# Mutating an antibody against a DUF4156 protein

The starting design is an antibody Fv that sits across strands and neighbouring loops of a DUF4156 domain-containing protein from Agarivorans. All structures and binding effects here are computed, not measured.

Target: MKKTLLVASAIALLGACSSSAPEQNQGVMITEKSTDVVDCNILGVFNVDPQSLDSDSGKQELSQRVISLKGNAVQLIPLTTAEPELVSAHVYQCPEAS

Starting design: VH: QVQLQESGPGLVKPSETLSLTCTVSGFSIDAYLLHWVRQAPGKGLEWLGVINPEGETYYNTPFTSRLTISVDTSKNQFSLKLSSVTAADTAVYYCARNDGYSSEHWGQGTLVTVSS VL: EIVLTQSPDFQSVTPKEKVTITCRASQSLYDQLHWYQQKPDQSPKLLIKHASYLLSGIPSRFSGSGSGTDFTLTINSLEAEDAATYYCQQYVSMFYTFGQGTKLEIK

This is the structural model for those sequences.
């Protein structure tokens, strides 16, 4: 939560209407919300080091992993107690908006 | 239309390898998660493992030493091999594809009996 | 290992009654809990994904709720065709598990 929300919040403060739009990286949607992927096809699940999500290079690697699975979206699921120490990445192929 | 169909021997002797093939049609198998699930007679569903579009496999913990899942994209097939079987491996075996849209697709299932 | 424990194991019910089935997880799943229906001699059928999202084509009498470790499947007015075994299922980490199942029969 803290890692992804902090990045989204920083972008949101710069972008006026960003609270409704999930982050994009190399054409990959990065979200924590199940509602963003409810109509998508799941392609894989893997664990992510939450510290890697704090850097541009770590997010770039995440996006490349998603693309290699033929995905265009990833949902980050905190696997947690009181503070997330592990994140599950659920990779999706979502229909393109028309 | 999307279809999955399990095939293989219905009877396997103890200690041998159970080998099943899922033949698919209506989709490209390298674009989906592909699962094997089994159900012993009168019992619940047991997930065995999955193969992803990169060809990576993930197996349920009790099966990691005995289970192999593989894909042959040229034949539109994926396979299960379970080694060193016992009577406890008697079950209906299903292959399945995860969809994210409106349904999942499952084969009709095939009974494999392990008996001498 | 994530364990899913369903309750009850078996329930005999009268048509038109409300039926509630629960699933308790050994660790938090967030909302990543799914419900399947399996009728005798048939393959399983996905009803609900992400705890509460009803799949297209599933009757609206089915609903799901919960998050974290406690989840509920509800059938608001049971019909005879709903006699089946129901499973909860998760894939929040690298591998999938099913609950032990809940069998519903019609009185």
């Amino acid at each position: 939560m803290k890692k992804t929300l902090l990045v989204a919040s920083a972008i949101a403060l710069l972008g006026a209407c960003s609270s409704s739009a999930p982050e994009q990286n190399q054409g990959v949607m990065i979200t924590e919300k199940s509602t963003d992927v409810v109509d998508c096809n799941i392609l894989g699940v893997f664990n992510v080091d939450p510290q890697s999500l704090d850097s541009d290079s770590g997010k770039q690697e995440l996006s490349q992993r998603v693309i290699s699975l033929k995905g265009n979206a990833v949902q980050l699921i905190p696997l947690t107690t009181a503070e997330p120490e592990l994140v599950s990445a659920h990779v999706y192929q979502c229909p393109e908006a028309s | 239309q999307v279809q999955l169909q399990e095939s293989g021997p219905g009877l396997v002797k103890p200690s041998e390898t159970l080998s099943l093939t899922c033949t698919v049609s209506g989709f490209s198998i390298d674009a989906y998660l592909l699962h094997w699930v089994r159900q012993a007679p009168g019992k619940g569903l047991e997930w065995l493992g999955v193969i992803n579009p990169e060809g990576e496999t993930y197996y349920n913990t009790p099966f990691t030493s005995r289970l192999t899942i593989s894909v042959d994209t040229s034949k539109n097939q994926f396979s299960l091999k379970l080694s060193s079987v016992t009577a406890a491996d008697t079950a209906v075996y299903y292959c399945a594809r995860n969809d994210g849209y409106s349904s999942e697709h499952w084969g009709q299932g095939t009974l494999v009996t392990v008996s001498s | 290992e994530i364990v899913l424990t369903q309750s009850p194991d078996f329930q005999s019910v009268t048509p038109k009654e409300k039926v509630t089935i629960t699933c308790r997880a050994s660790q938090s799943l967030y909302d990543q809990l799914h419900w399947y229906q399996q009728k005798p001699d048939q393959s399983p059928k996905l009803l609900i994904k992400h705890a509460s999202y009803l799949l297209s084509g599933i009757p609206s009498r089915f609903s799901g709720s919960g998050s974290g470790t406690d989840f509920t499947l509800t059938i608001n007015s049971l019909e005879a065709e709903d006699a089946a075994t129901y499973y909860c299922q998760q894939y929040v980490s690298m591998f999938y598990t099913f609950g032990q199942g809940t069998k519903l029969e019609i009185k």

Numbering is sequential along each chain. Heavy-chain Leu33 rests on the target strand from Ile42 to Gly44, while acidic heavy-chain residues pair with target Arg65 and Lys70. The light chain covers target Ser34, Val38, Ile77 and His90. Each trial mutates the best design so far, called the parent sequence.

## Heavy-chain E54A/D99I/Y101R, light-chain Q32A

What happens when these mutations arrive together? The variant is expected to be a far weaker binder. The alanines cannot reproduce heavy-chain Glu54's salt bridge to target Arg65 or light-chain Gln32's hydrogen bonds to target Ser34 and His90. No reliable placement emerges, so the cause remains uncertain.

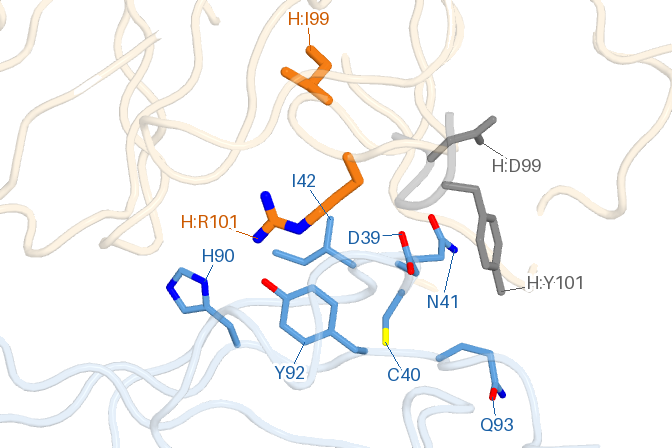
Heavy-chain Y101R/D99I overlaid on the starting pose near target Asp39 and Asn41, with old side chains gray, new ones orange and target residues blue. The close-ups each come from a single predicted structure, whose polar contacts are dashed; the description keeps to bonds found in a majority of the models.

## Heavy-chain E54D/N98F, light-chain D31I/Y96W

How does a shorter acid fare alongside bulkier hydrophobic residues? The combination scores far below the parent sequence. Heavy-chain Asp54 loses glutamate's bonds to target Arg65 and Ser68, and light-chain Ile31 touches target Ser34 without the former hydrogen bond. The antibody also shifts, making blame hard to assign.

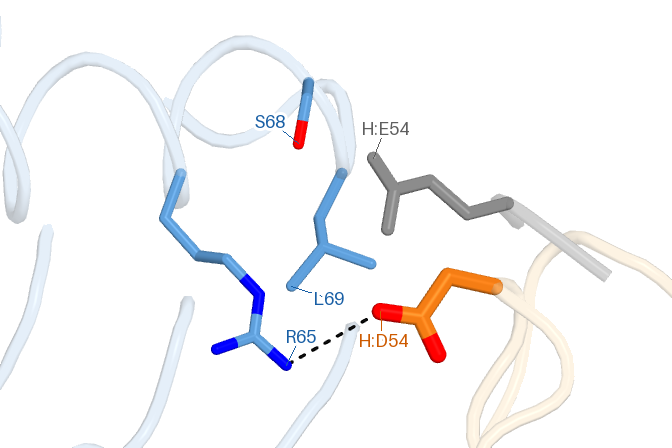
Heavy-chain E54D beside target Arg65, Ser68 and Leu69.

## Heavy-chain E54L/D99G

What follows from removing two acids? This design is expected to be a stronger binder and becomes the parent sequence. Leu54 gives up the bonds to target Arg65 and Ser68 but stays against Leu69, while Gly99 only grazes the target. A hydrophobic match or a freer loop may help, though neither is tested separately.

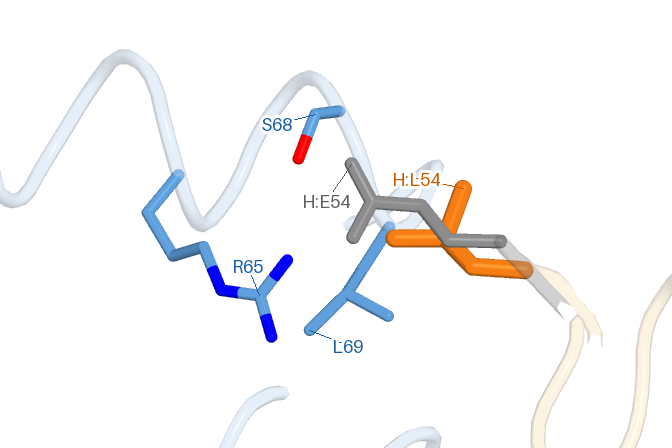
Heavy-chain E54L beside target Arg65, Ser68 and Leu69.

## Heavy-chain S102N

Does a larger polar residue matter here? It scores level with the parent sequence and is set aside. Neither serine nor asparagine holds a lasting target contact.

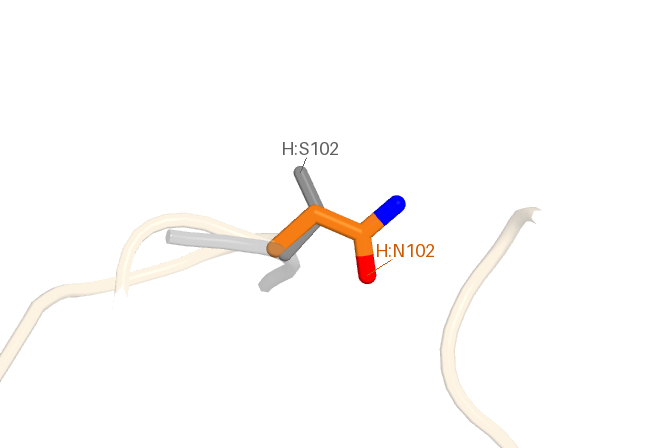
Heavy-chain S102N, with no target residue nearby.

## Heavy-chain L54D, light-chain Y53I

What if an acid returns and a ring goes? The pair scores below the parent sequence. Heavy-chain Asp54 puts a charge against hydrophobic target Leu69, plausibly a poorer match than leucine. Light-chain Ile53 keeps target Val38 but loses Thr35, and light-chain Lys49 lets go of Val38.

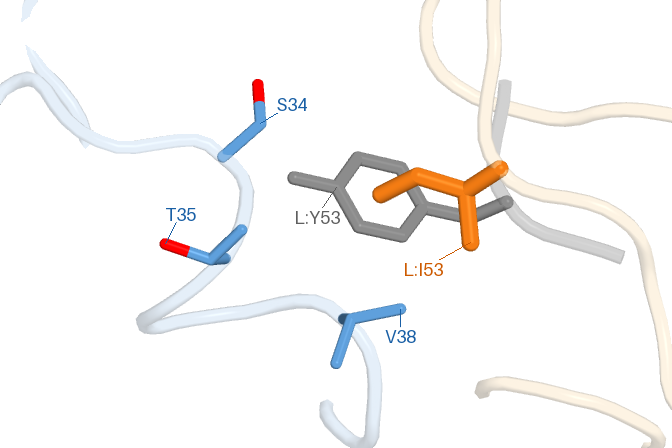
Light-chain Y53I near target Ser34, Thr35 and Val38.

## Heavy-chain P53K/G99I

How do larger residues suit these loops? The variant is expected to be a weaker binder. Lys53 meets target Leu69 and Lys70 more fully than proline did, but may suffer charge repulsion. Ile99 finds no steady partner, and light-chain Gln32 loses its hydrogen bond to target His90.

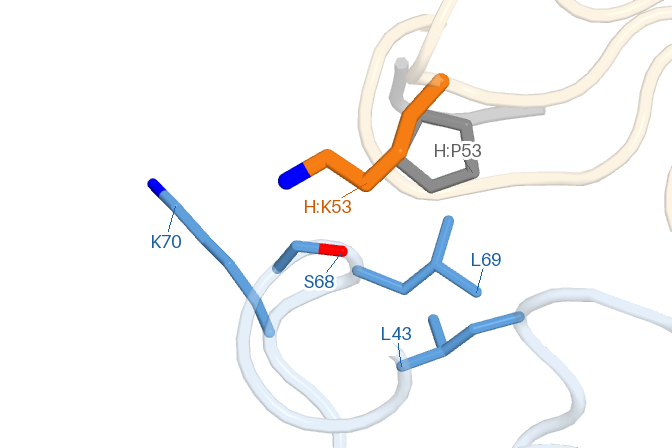
Heavy-chain P53K near target Leu69 and Lys70.

## Light-chain Y30H

Does ring size matter here? Predicted binding is about the same, so tyrosine stays. Either ring lies against target Ile77.

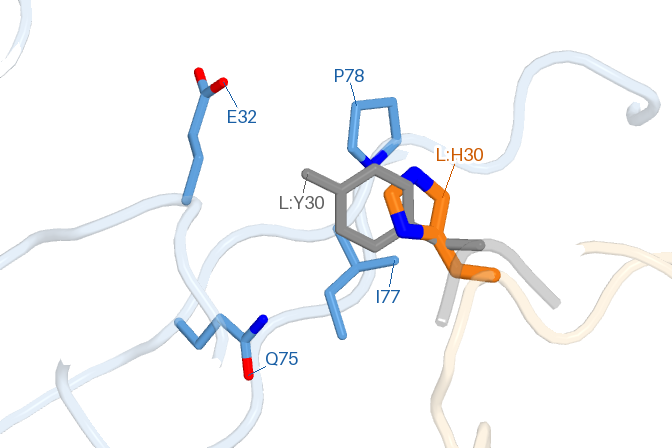
Light-chain Y30H near target Ile77 and Pro78.

## Light-chain V92N

What does a polar replacement for valine do? It scores alongside the parent sequence and is not kept. Backbone hydrogen bonds to target Ser88 and His90 disappear, suggesting they are dispensable.

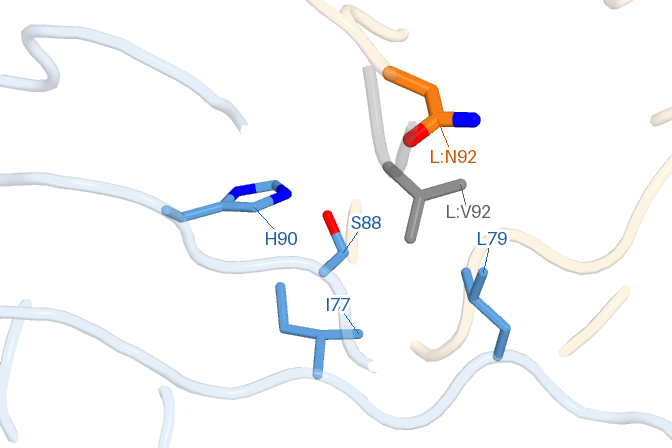
Light-chain V92N near target Ser88 and His90.

## Heavy-chain L33K/E56L/G99H, light-chain Y53F

What comes of redistributing charge? The design scores far below the parent sequence and cannot be placed reliably. Heavy-chain Leu33 had covered target Ile42 and Leu43, an unlikely home for lysine, and heavy-chain E56L removes the acid that paired with target Arg65. Any of the four mutations could contribute.

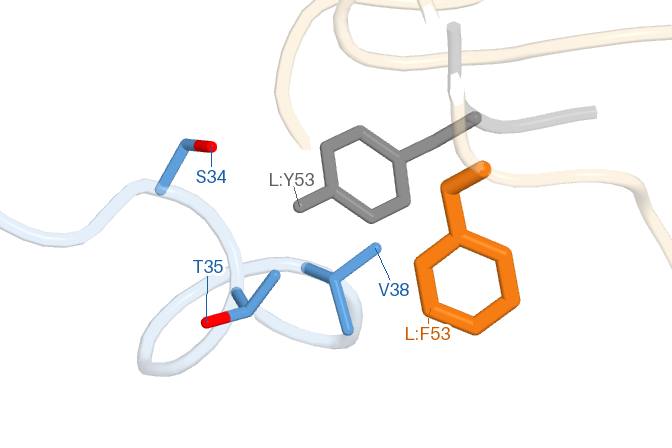
Light-chain Y53F near target Thr35 and Val38.

## Light-chain Y96F

Does deleting a hydroxyl register? The variant scores above the parent sequence and replaces it. Neither ring steadily touches the target, so the effect is probably indirect. Heavy-chain Asn52 and Pro53 settle against target Leu69 while light-chain Val92 loses its backbone hydrogen bonds, leaving no clear explanation.

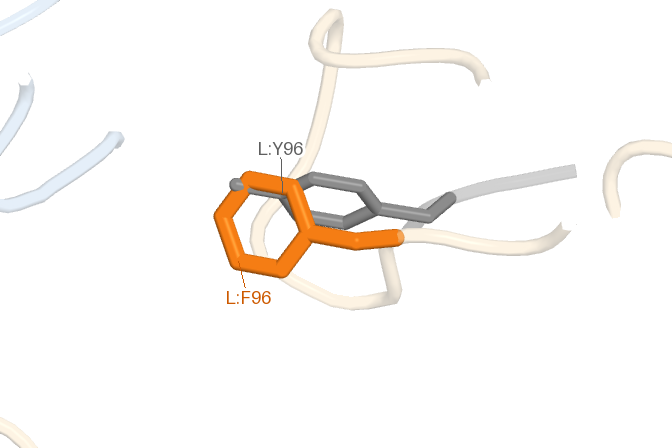
Light-chain Y96F, with no target residue nearby.

## Light-chain Y53L

Can leucine stand in for tyrosine? Expected binding hardly changes, and the mutation is not adopted. Leucine keeps target Thr35 and Val38 and adds Ser34, so the ring seems optional.

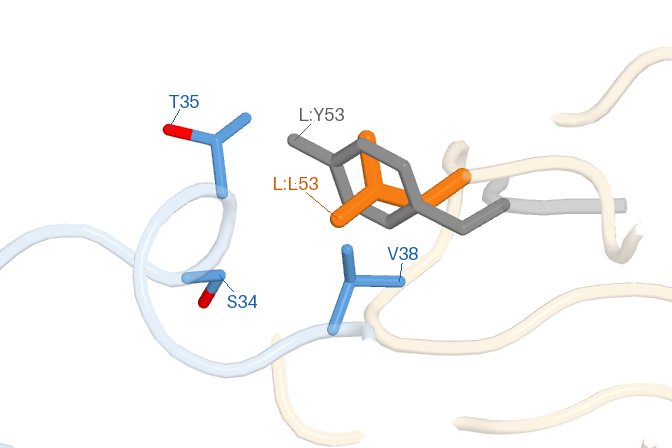
Light-chain Y53L near target Ser34, Thr35 and Val38.

## Heavy-chain Y101D, light-chain M94G

What happens when two contacting side chains shrink? The result scores about level, so the parent sequence stands. Heavy-chain residue 101 largely releases target Asp39, and light-chain residue 94 withdraws from target Gly44 and Val45. New contacts, including heavy-chain Leu33 on Gly44, may compensate.

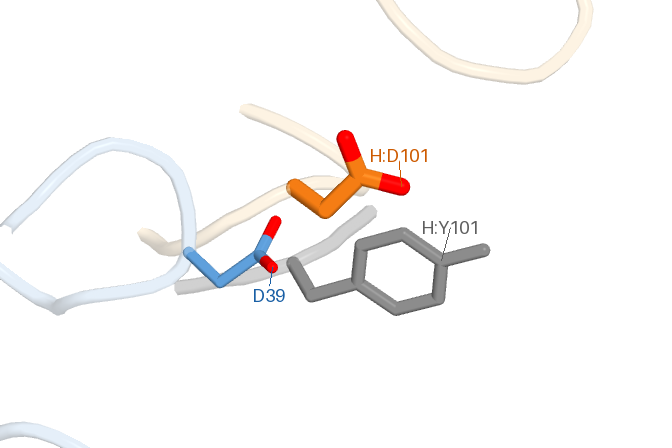
Heavy-chain Y101D beside target Asp39.

## Heavy-chain G100P/Y101G/S102N, light-chain V92L

How does a rewritten heavy-chain loop fare with a light-chain leucine? It is expected to be a stronger binder, and all four mutations carry forward. Heavy-chain Pro100 nestles against target Cys40, Asn41 and Pro95, where glycine made only glancing contact. Heavy-chain Gly101 preserves the backbone hydrogen bond to target Asp39, while light-chain Leu92 sits more loosely on target Leu79 than valine did. Proline may add both surface and rigidity, but its contribution is not isolated.

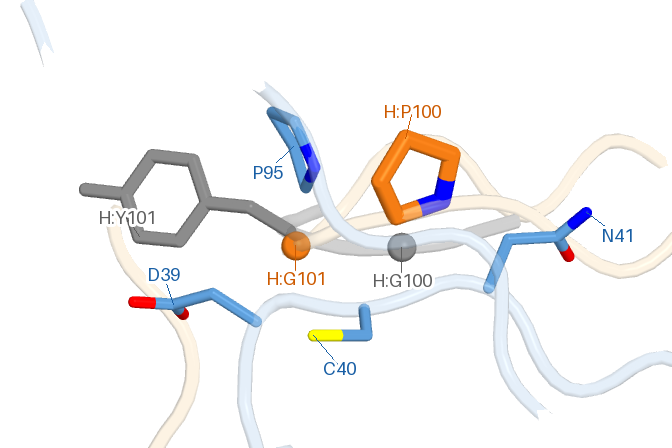
Heavy-chain G100P/Y101G near target Asp39, Cys40, Asn41 and Pro95.

## Heavy-chain A31L/N98L, light-chain Y30M/L92D

What do three aliphatic residues and an acid bring? They score far below the parent sequence. Heavy-chain Leu98 loosens asparagine's contact with target Ile42, and its loop loses backbone hydrogen bonds to target Asp39 and Asn41. Light-chain Met30 drops the bond to target Thr80. These losses may outweigh heavy-chain Leu31 reaching target Lys70 and light-chain Asp92 bonding to target Ser88.

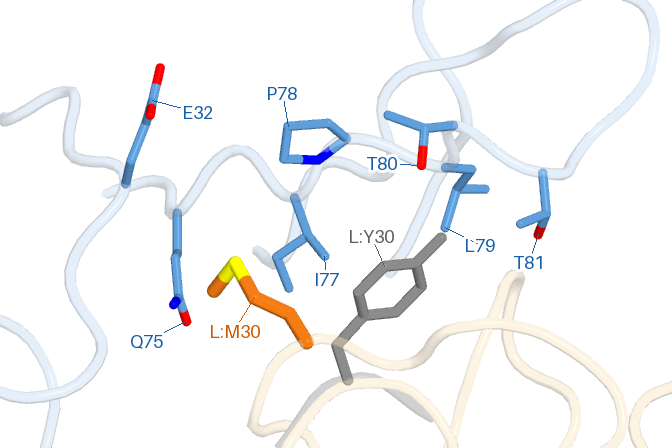
Light-chain Y30M near target Ile77, Pro78 and Thr80.

## Heavy-chain G101Y

Does restoring tyrosine change anything? Predicted binding is similar, and glycine stays. The ring adds packing against target Asp39 and Pro95, but both residues make the backbone bond to Asp39. Y101G therefore seems unnecessary for the earlier gain.

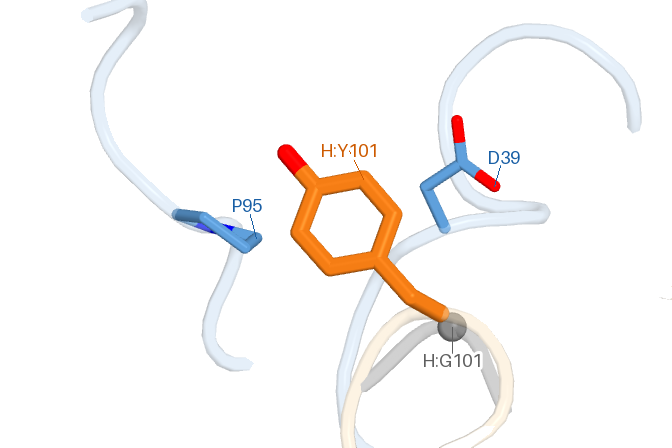
Heavy-chain G101Y near target Asp39 and Pro95.

## Light-chain D31G

How much does this aspartate contribute? Without it the design scores about the same, leaving the parent sequence in place. Its hydrogen bond to target Ser34 vanishes, perhaps offset by light-chain Tyr30 bonding to target Thr81.

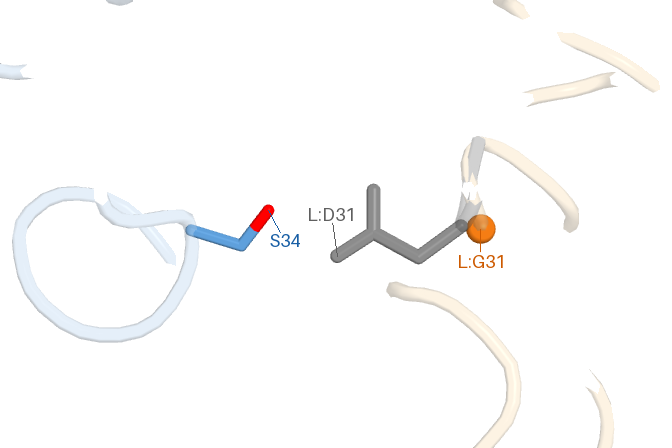
Light-chain D31G beside target Ser34.

## Light-chain Y30S

What if serine replaces the ring? The variant is expected to bind comparably and is not retained. Serine merely brushes target Ile77 and loses Leu79 and Thr80, while light-chain Leu92 takes over the Leu79 contact.

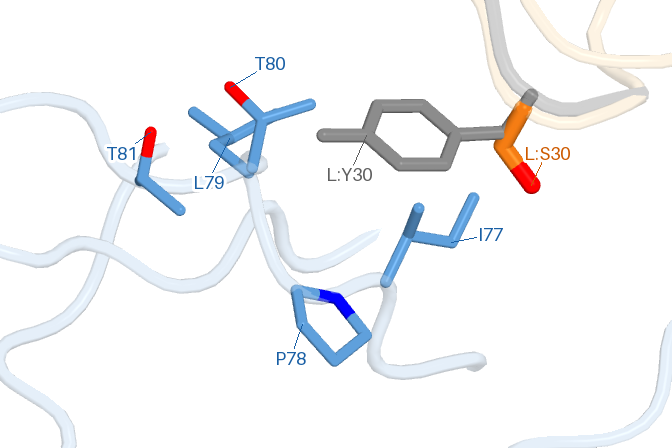
Light-chain Y30S near target Ile77, Leu79 and Thr80.

## Light-chain Y91A

What does trimming this tyrosine do? It scores on a par with the parent sequence, which stays. Packing against target Ile42 is lost, possibly balanced by a backbone hydrogen bond between light-chain Leu92 and target His90.

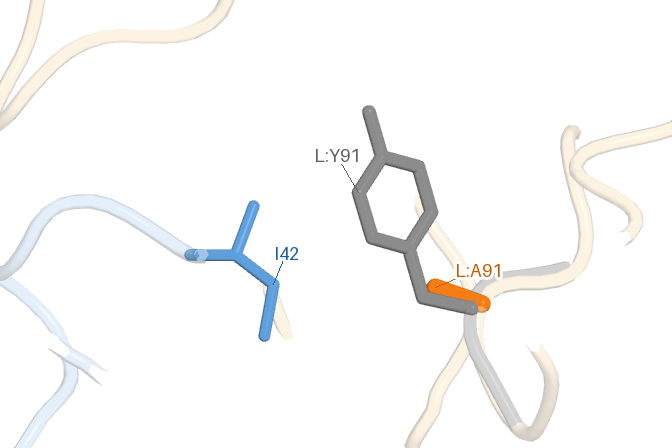
Light-chain Y91A beside target Ile42.

## Heavy-chain E54L/D99G/G100P/Y101G/S102N, light-chain V92L/Y96F

These accumulated mutations give the best design overall. It scores far above the start, with a confidently predicted interface.

Final design: VH: QVQLQESGPGLVKPSETLSLTCTVSGFSIDAYLLHWVRQAPGKGLEWLGVINPLGETYYNTPFTSRLTISVDTSKNQFSLKLSSVTAADTAVYYCARNGPGNSEHWGQGTLVTVSS VL: EIVLTQSPDFQSVTPKEKVTITCRASQSLYDQLHWYQQKPDQSPKLLIKHASYLLSGIPSRFSGSGSGTDFTLTINSLEAEDAATYYCQQYLSMFFTFGQGTKLEIK

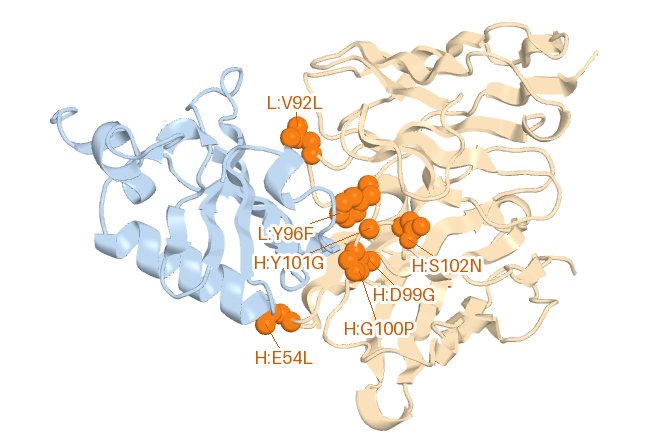
The final complex, with the target pale blue, the binder pale orange and mutated side chains as orange spheres.

The predictions favor hydrophobic cover for target Ile42, Leu43 and Leu69, supplied by heavy-chain Leu33, Pro53 and Leu54, with heavy-chain Asp30 pairing with target Lys70 nearby. They also favor a heavy-chain loop fitted closely along target Asp39 to Ile42, with polar Asn98, small Gly99, Pro100 for packing and a backbone hydrogen bond from either glycine or tyrosine at 101.

On the light chain, they favor phenylalanine over tyrosine at 96, and the best design keeps Gln32 and His50 as hydrogen-bond partners for target His90 and Tyr92. Light-chain positions 30, 31, 53 and 91 each tolerate a smaller side chain.

The predictions discourage lysine at heavy-chain 33 or 53, aspartate at heavy-chain 54, and bulky replacements at heavy-chain 98 or 99. Each of those appears only alongside other mutations, so these cautions remain inferences.